# Reading the interface of a uS15 minibinder

The target, small ribosomal subunit protein uS15 from Chloroflexota: MNQFKVNKKEVKEVFKKHDKDTGSVEFQISQLTNRITVLTDHLRSNPKDNSSKHGMLKLVGKRSRFLSYLRKSNLSIYEGMLTSLGIRR

The starting design, a 92-residue minibinder: DDDDLEELLDEFIDEVDEYEDGENISSAAIKVLVDTLDFLEVLMESSDGDDPEREKEMIKKTISAIKKLIKKFPKYKSKFEKRLKAFEKKLQ

Computed backbone of the complex, before any changes:
């Protein structure tokens, strides 16, 4: 810990080290985004393709649930870090 | 279909409402929020046009959610304003 000062960059690095699965979630979001982008381009050219629309809806929903996971993970790690800083002092 | 799309939009709106003003948020979460808006736009454009009043209402809900995001995350205002303008054009 550097000097008991905590900036946003140091907070993110501590949370990253504490939560091994966060990097995996961010990778899955990237992969889902790539798949959704392909469907987006297809639907711009074929707006009445209901099968592709349903597929895109499911993928966007899954990606949104990973967003909820990221938010909960950040909040949990943030509170744990405040407790850890208090112990270290 | 339009029921699934409106459900997705309502889930997004609920997520936006759960954030507090100035809440600490990762850049990855911001990117997901911004990309979700772009995907919602395309999904709304793929509607049959059978219920234009429902489509307009969904666009209005989306505009309201974007305005909340700008208030909650002023550091990322320019990214959200870009999407706000795109959805406002769809009403006019």
């Amino acid at each position: 810990m550097n000097q008991f000062k905590v900036n946003k960059k140091e907070v993110k690095e501590v949370f990253k080290k504490h939560d091994k699965d966060t990097g995996s979630v961010e990778f899955q979001i990237s992969q889902l985004t790539n798949r959704i982008t392909v469907l987006t381009d297809h639907l711009r050219s074929n707006p009445k393709d209901n099968s592709s629309k349903h597929g895109m809806l499911k993928l966007v929903g899954k990606r949104s649930r990973f967003l909820s996971y990221l938010r909960k993970s950040n909040l949990s790690i943030y509170e744990g870090m405040l407790t850890s800083l208090g112990i270290r002092r | 279909d339009d029921d699934d799309l409106e459900e997705l939009l309502d889930e997004f709106i609920d997520e936006v409402d759960e954030y507090e003003d100035g809440e600490n948020i990762s850049s990855a979460a911001i990117k997901v929020l911004v990309d979700t808006l772009d995907f919602l736009e395309v999904l709304m454009e793929s509607s049959d046009g059978d219920d234009p009043e429902r489509e307009k209402e969904m666009i209005k809900k989306t505009i309201s959610a974007i305005k909340k995001l700008i208030k909650k995350f002023p550091k990322y205002k320019s990214k959200f304003e870009k999407r706000l303008k795109a959805f406002e054009k769809k009403l006019q």

The site has a hydrophobic patch, formed by target I36, M56, L57 and V60, with the positively charged K53, R63 and R71 nearby. The starting binder meets the patch with L5 and L8 from helix 1 and F39, V42 and L43 from helix 2. Its D2, D35 and E18 pair with those three charges, respectively.

All structures and binding effects here are computed and would need confirming by experiment. Each mutant is built on the best design so far and compared with it.

## L43->M

What happens if methionine replaces leucine in the binder's helix 2?

Prediction: The mutant underperforms badly in silico. Binder L43 rests against target M56 and L57, but with methionine no reliable binding arrangement emerges. Both side chains are hydrophobic, so leucine's compact, branched shape may be what matters.

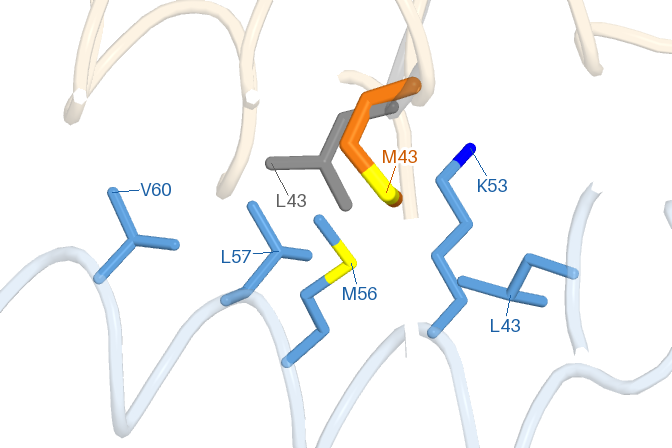
L43->M overlaid on the earlier pose near target M56, L57 and V60, with the old side chain gray, the new one orange and target residues blue. Throughout, dashed lines are the polar contacts of just the one model drawn; a bond that most other predictions lack is treated as absent in the text.

## L43->Y

How does tyrosine fare at the same position?

Prediction: It also underperforms by a wide margin in silico, and its placement is uncertain. A large ring with a polar hydroxyl probably fits poorly where leucine meets target M56 and L57.

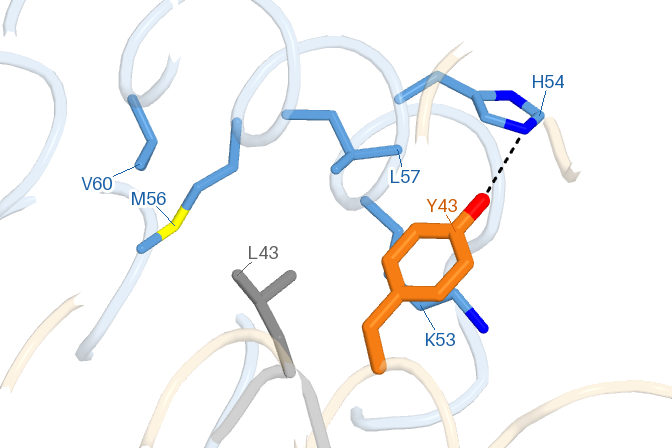
L43->Y beside target K53, H54, M56 and L57.

## L5->F/V32->D/V42->T

What comes of changing one hydrophobic residue in helix 1 and two in helix 2?

Prediction: In silico, the mutant falls far short, with no dependable pose. Binder L5 originally lies against target L57, V32 against I29, R63 and L67, and V42 against T40 and M56. Added bulk, charge or polarity could each disturb this packing, and their effects cannot be separated.

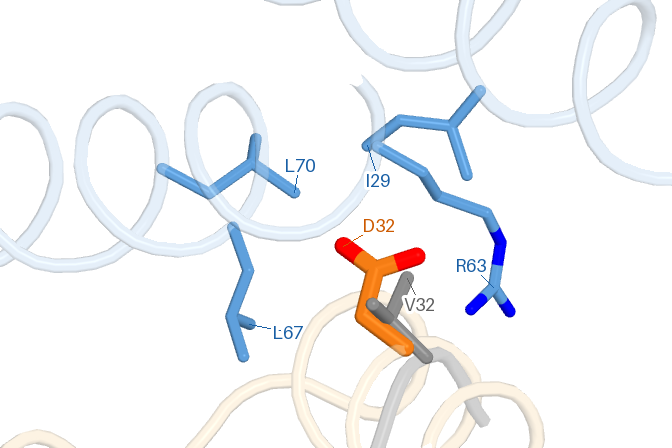
V32->D overlaid on the earlier pose near target I29, R63 and L67.

## Y19->V/V42->T/S78->K

How does threonine at 42 do alongside changes in a loop and helix 4?

Prediction: This combination underperforms heavily in silico and cannot be placed with confidence. It removes the binder's Y19 ring from target R71 and makes position 42 more polar, while binder S78 has no stable contact to lose. V42->T is never tested alone, so its share of the loss is unknown.

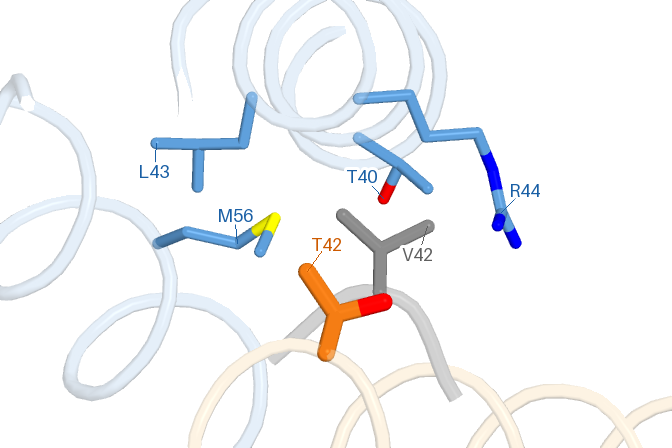
V42->T near target T40, L43, R44 and M56.

## S47->D

What does a negative charge do in the loop after helix 2?

Prediction: The mutant underperforms in silico. Binder S47 only grazes target K53, whereas aspartate forms a salt bridge with target K48. Meanwhile, binder V42 loses its packing on target T40, which may cost more than the new charge pair supplies.

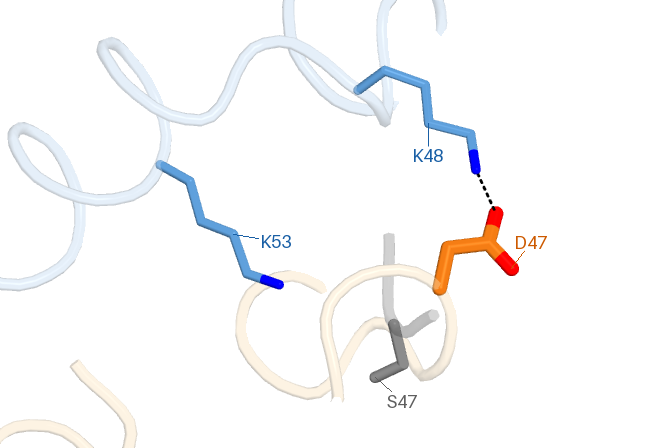
S47->D with target K48 and K53.

## E15->D/A28->Q/A29->K

What if an acid in helix 1 is shortened and two alanines in helix 2 are enlarged?

Prediction: A steep drop follows in silico, leaving the pose unresolved. Beforehand, binder E15 brushes target L67, S68 and R71, A28 sits against target E26, and A29 just reaches target L67. Crowding at the former alanines is plausible, as is the acid's shorter reach.

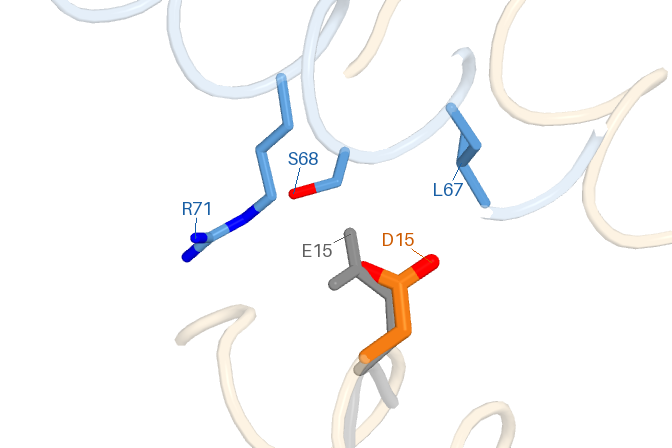
E15->D overlaid on the earlier pose near target L67, S68 and R71.

## L8->F/L43->G/K75->V

How does the binder respond to a larger residue at 8, glycine at 43 and valine in a distant loop?

Prediction: It underperforms severely in silico, without a trustworthy pose. Binder L8 normally covers target V60, and K75 has no lasting contact. Glycine removes the side chain that meets target M56 and L57 and can loosen a helix. That fits the earlier sensitivity at 43, though the other changes may contribute.

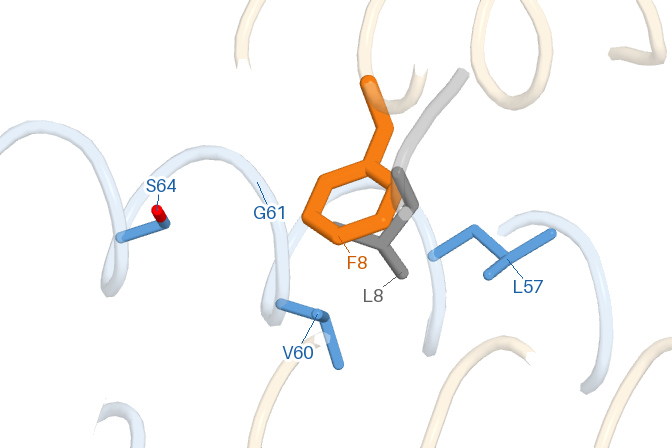
L8->F near target L57, V60, G61 and S64.

## E15->L

Does a hydrophobic residue suit this position in helix 1?

Prediction: Leucine greatly underperforms glutamate in silico, and no convincing complex forms. Binder E15 touches target L67, S68 and R71 only lightly, so direct contacts hardly explain the loss. A long acidic side chain near R71 may matter more than they suggest.

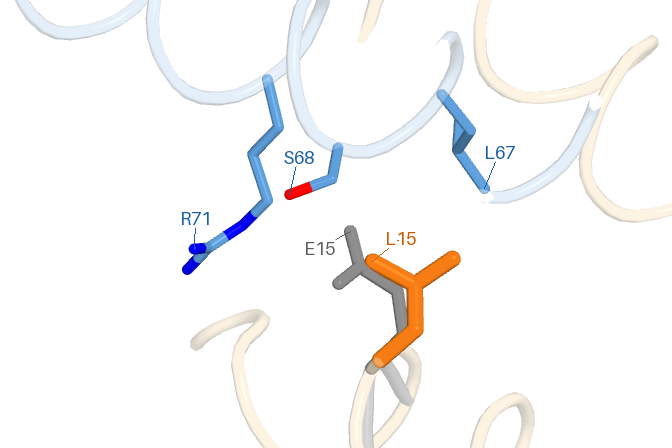
E15->L overlaid on the earlier pose near target L67, S68 and R71.

## D4->G/A28->G/K31->D

What follows from a glycine in each of the first two helices and a charge reversal at 31?

Prediction: The mutant outperforms the starting design in silico and becomes the best design so far. The binder shifts on the target. Its position 28 leaves target E26 and skims L82, position 31 moves from the edge of R63 to the edge of I87, and position 4 still grazes L57.

Binder S26 gains a hydrogen bond to target E79, while binder V32 gives up its contacts with target I29 and R63. The benefit may lie in the new placement as a whole, and all three changes carry forward.

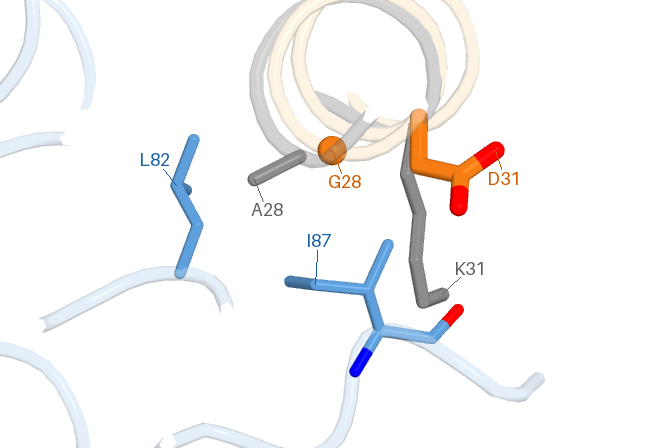
A28->G and K31->D near target L82 and I87, with the old binder overlaid on the new pose.

## E7->R/T36->N/F39->I

How does a charge reversal in helix 1 combine with two changes in helix 2?

Prediction: The mutant roughly matches the best design so far in silico and is not kept. Binder I39 retains target M56 and V60 but loses the I36 contact that phenylalanine makes. Position 36 trades a faint touch on target S64 for one on R63, and position 7 stays unengaged. Binder D35 gains packing on target I87, while V32 and V42 lose target L67 and T40, so gains and losses may cancel.

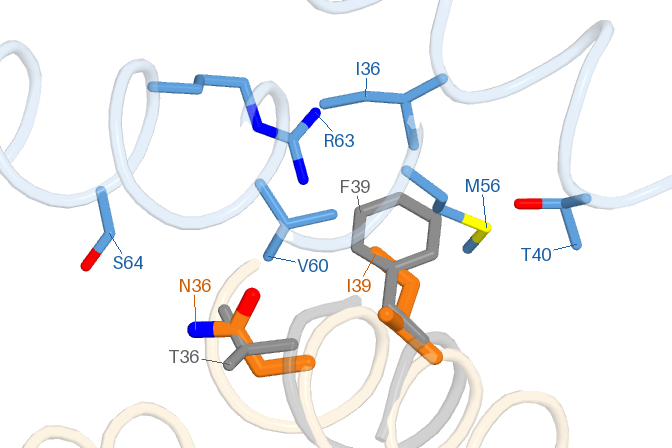
F39->I and T36->N near target I36, M56, V60, R63 and S64.

## L43->M

Does methionine behave differently now that the binder has shifted?

Prediction: Once again it underperforms sharply in silico, with no reliable pose. Binder L43 still lies against target M56 and L57 in the shifted design, and the repeated result supports a preference for leucine's shape.

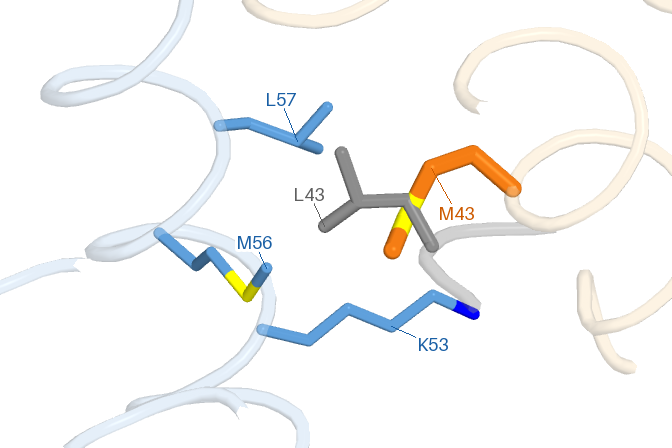
L43->M beside target K53, M56 and L57.

## D31->K

What happens when lysine returns to position 31 in helix 2?

Prediction: The two designs are about level in silico, and aspartate stays. Lysine packs against target I87, which aspartate only brushes. Either charge seems acceptable here, suggesting that the earlier gain owes more to one or both glycines than to K31->D.

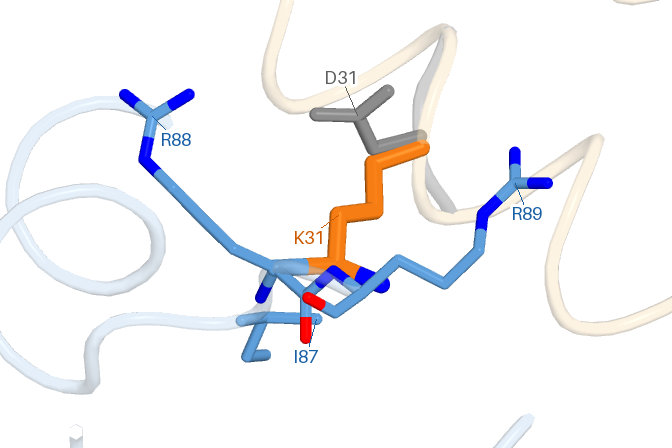
D31->K near target I87, R88 and R89.

## E18->Q/T36->S/S47->Q

What is the effect of three polar changes, in helix 1, helix 2 and the following loop?

Prediction: Together they underperform markedly in silico, and the pose becomes uncertain. Binder E18 forms salt bridges with target R71 and K72, which neutral glutamine cannot do. Binder T36 and S47 only skim target S64 and K53, making the lost charge the likeliest cause, though it is not isolated.

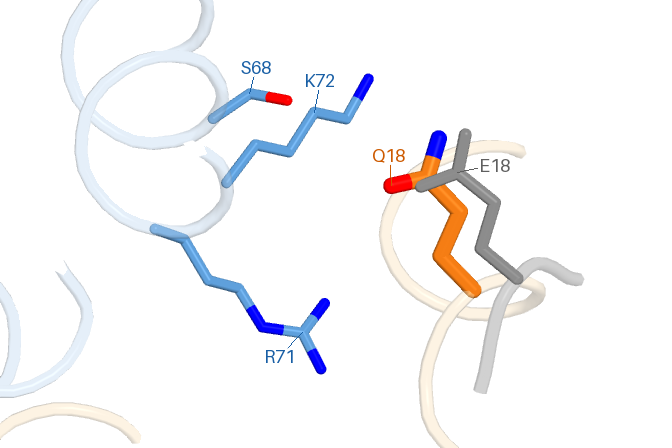
E18->Q near target S68, R71 and K72.

## D1->S

What does serine do at the binder's N-terminus?

Prediction: It outperforms aspartate in silico, and this mutant becomes the best design so far. Binder D1 grazes target L57, while serine makes no persistent contact. Removing a charge beside a hydrophobic residue might help, but the contacts offer no firm explanation.

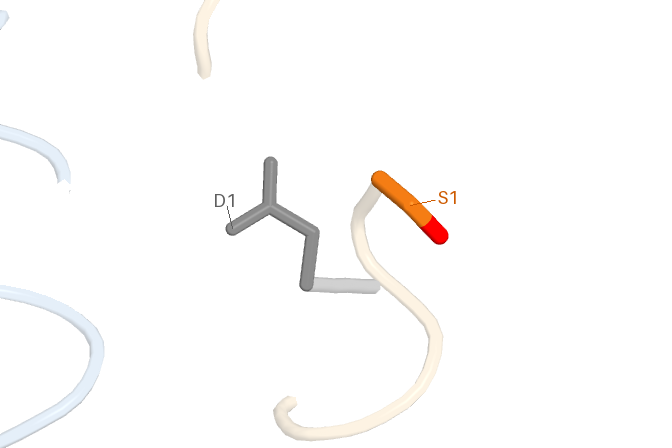
D1->S, with no target residue close enough to be drawn.

## E11->P

How does proline fare within helix 1?

Prediction: The mutant underperforms by a long way in silico. Binder E11's salt bridge with target R65 gives way to simple packing, and the pose shifts. New hydrogen bonds link binder G4 to target H54 and binder S27 to target R88. However, binder D2, V32 and V42 lose target K53, L67 and T40, respectively. Both the missing charge and proline's tendency to break helices probably contribute.

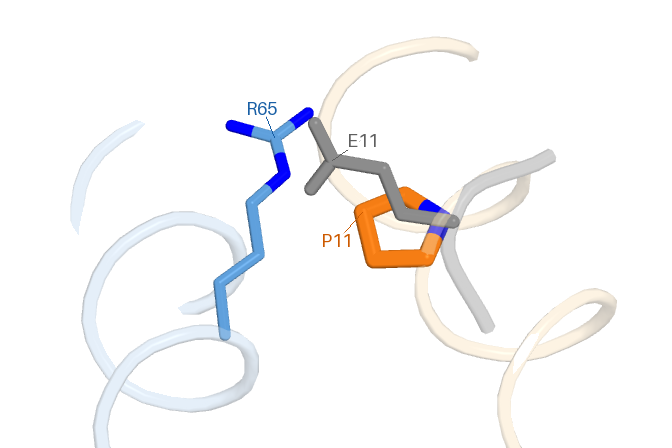
E11->P beside target R65, with the old binder overlaid on the new pose.

## D35->Y

What if an aromatic ring replaces this acid in helix 2?

Prediction: In silico the mutant underperforms drastically, yielding no credible pose. Binder D35 pairs with target R63. Tyrosine cannot supply that negative charge, and its bulk may also be hard to accommodate.

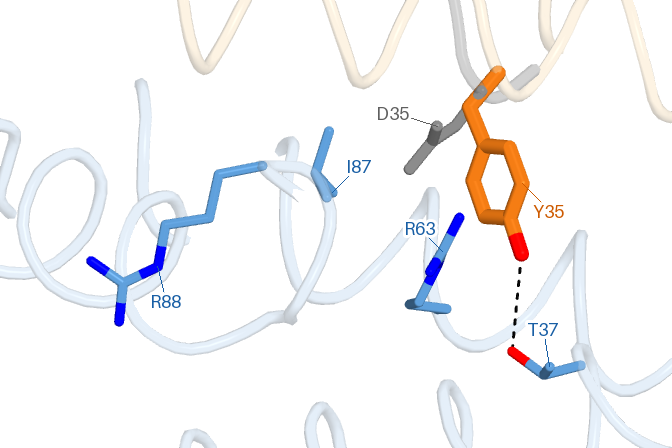
D35->Y near target T37, R63, I87 and R88.

## D2->V/L5->I/E11->G

What results from replacing two acids and reshaping a leucine near the binder's N-terminus?

Prediction: This mutant underperforms in silico. Isoleucine at 5 preserves the packing on target L57, but binder V2 and G11 lose the salt bridges to target K53 and R65. Those losses are a reasonable explanation, although glycine may also weaken helix 1.

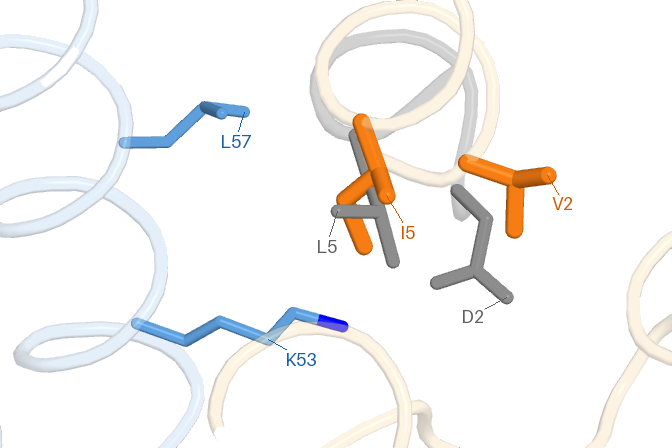
L5->I and D2->V with target K53 and L57.

## F39->L

How does leucine compare with phenylalanine in the middle of helix 2?

Prediction: Leucine outperforms it in silico, and the change is kept. Binder L39 holds on to target I36, M56 and V60, whereas the earlier mutant with isoleucine misses I36. Binder V32 leaves target L67, but D35 gains packing on target I87, and D31 packs on R88 and hydrogen-bonds to the R89 backbone. The smaller side chain may let helix 2 settle closer to the target's C-terminal tail.

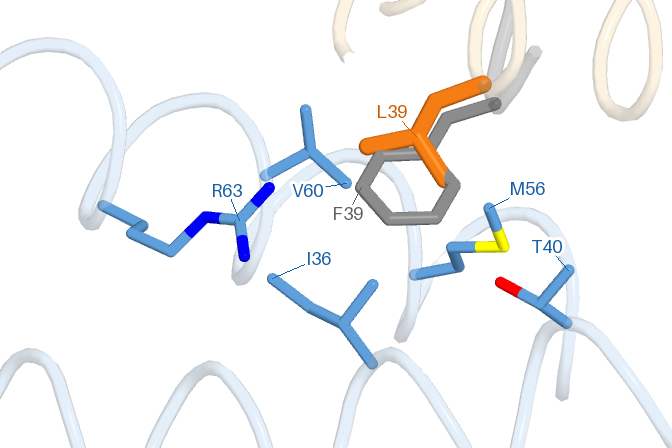
F39->L among target I36, T40, M56, V60 and R63.

## The resulting design

The best design overall carries D1->S/D4->G/A28->G/K31->D/F39->L. It far outperforms the starting design in silico, and its interface is predicted with confidence.

Its sequence: SDDGLEELLDEFIDEVDEYEDGENISSGAIDVLVDTLDLLEVLMESSDGDDPEREKEMIKKTISAIKKLIKKFPKYKSKFEKRLKAFEKKLQ

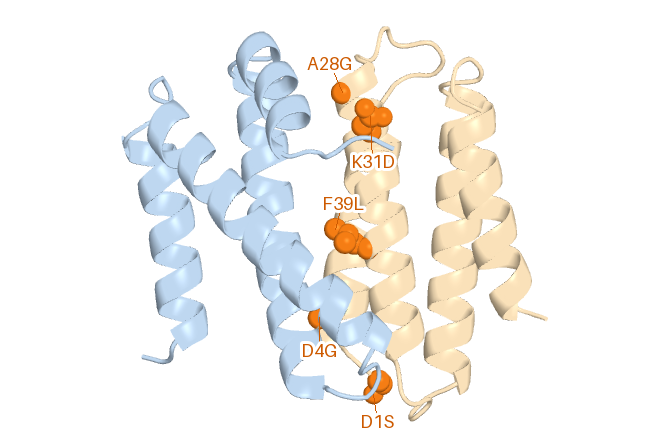
The final complex, with the target pale blue, the binder pale orange and side chains that differ from the start shown as orange spheres.

## What this target wants from a binder

The predictions favor compact hydrophobic side chains on the central patch: binder L39 against target I36, M56 and V60, and L43 against M56 and L57. Around them, binder L5, L8 and V42 cover target L57, V60 and T40, and V32 rests on target Y78 and L82, though none of these four is tested alone.

They also favor acids facing the surrounding positive charges. In the final model, binder D2 pairs with target K53, E11 with R65, E15 with R71, E18 with K72, D35 with R63 and R89, and D38 with R89. Hydrogen bonds from binder Y19 to target R71, S26 to E79, and D31 and K79 to the R89 backbone extend the interface. Serine is preferred to aspartate at binder position 1, and the glycines at 4 and 28 are supported only as part of a combination.

The predictions argue against replacing binder L43, even with methionine, and against leucine at 15, tyrosine at 35 or proline at 11. An extra acid is not automatically useful either: aspartate at 47 gains a salt bridge yet lowers predicted performance, so each new contact is best judged alongside those it displaces.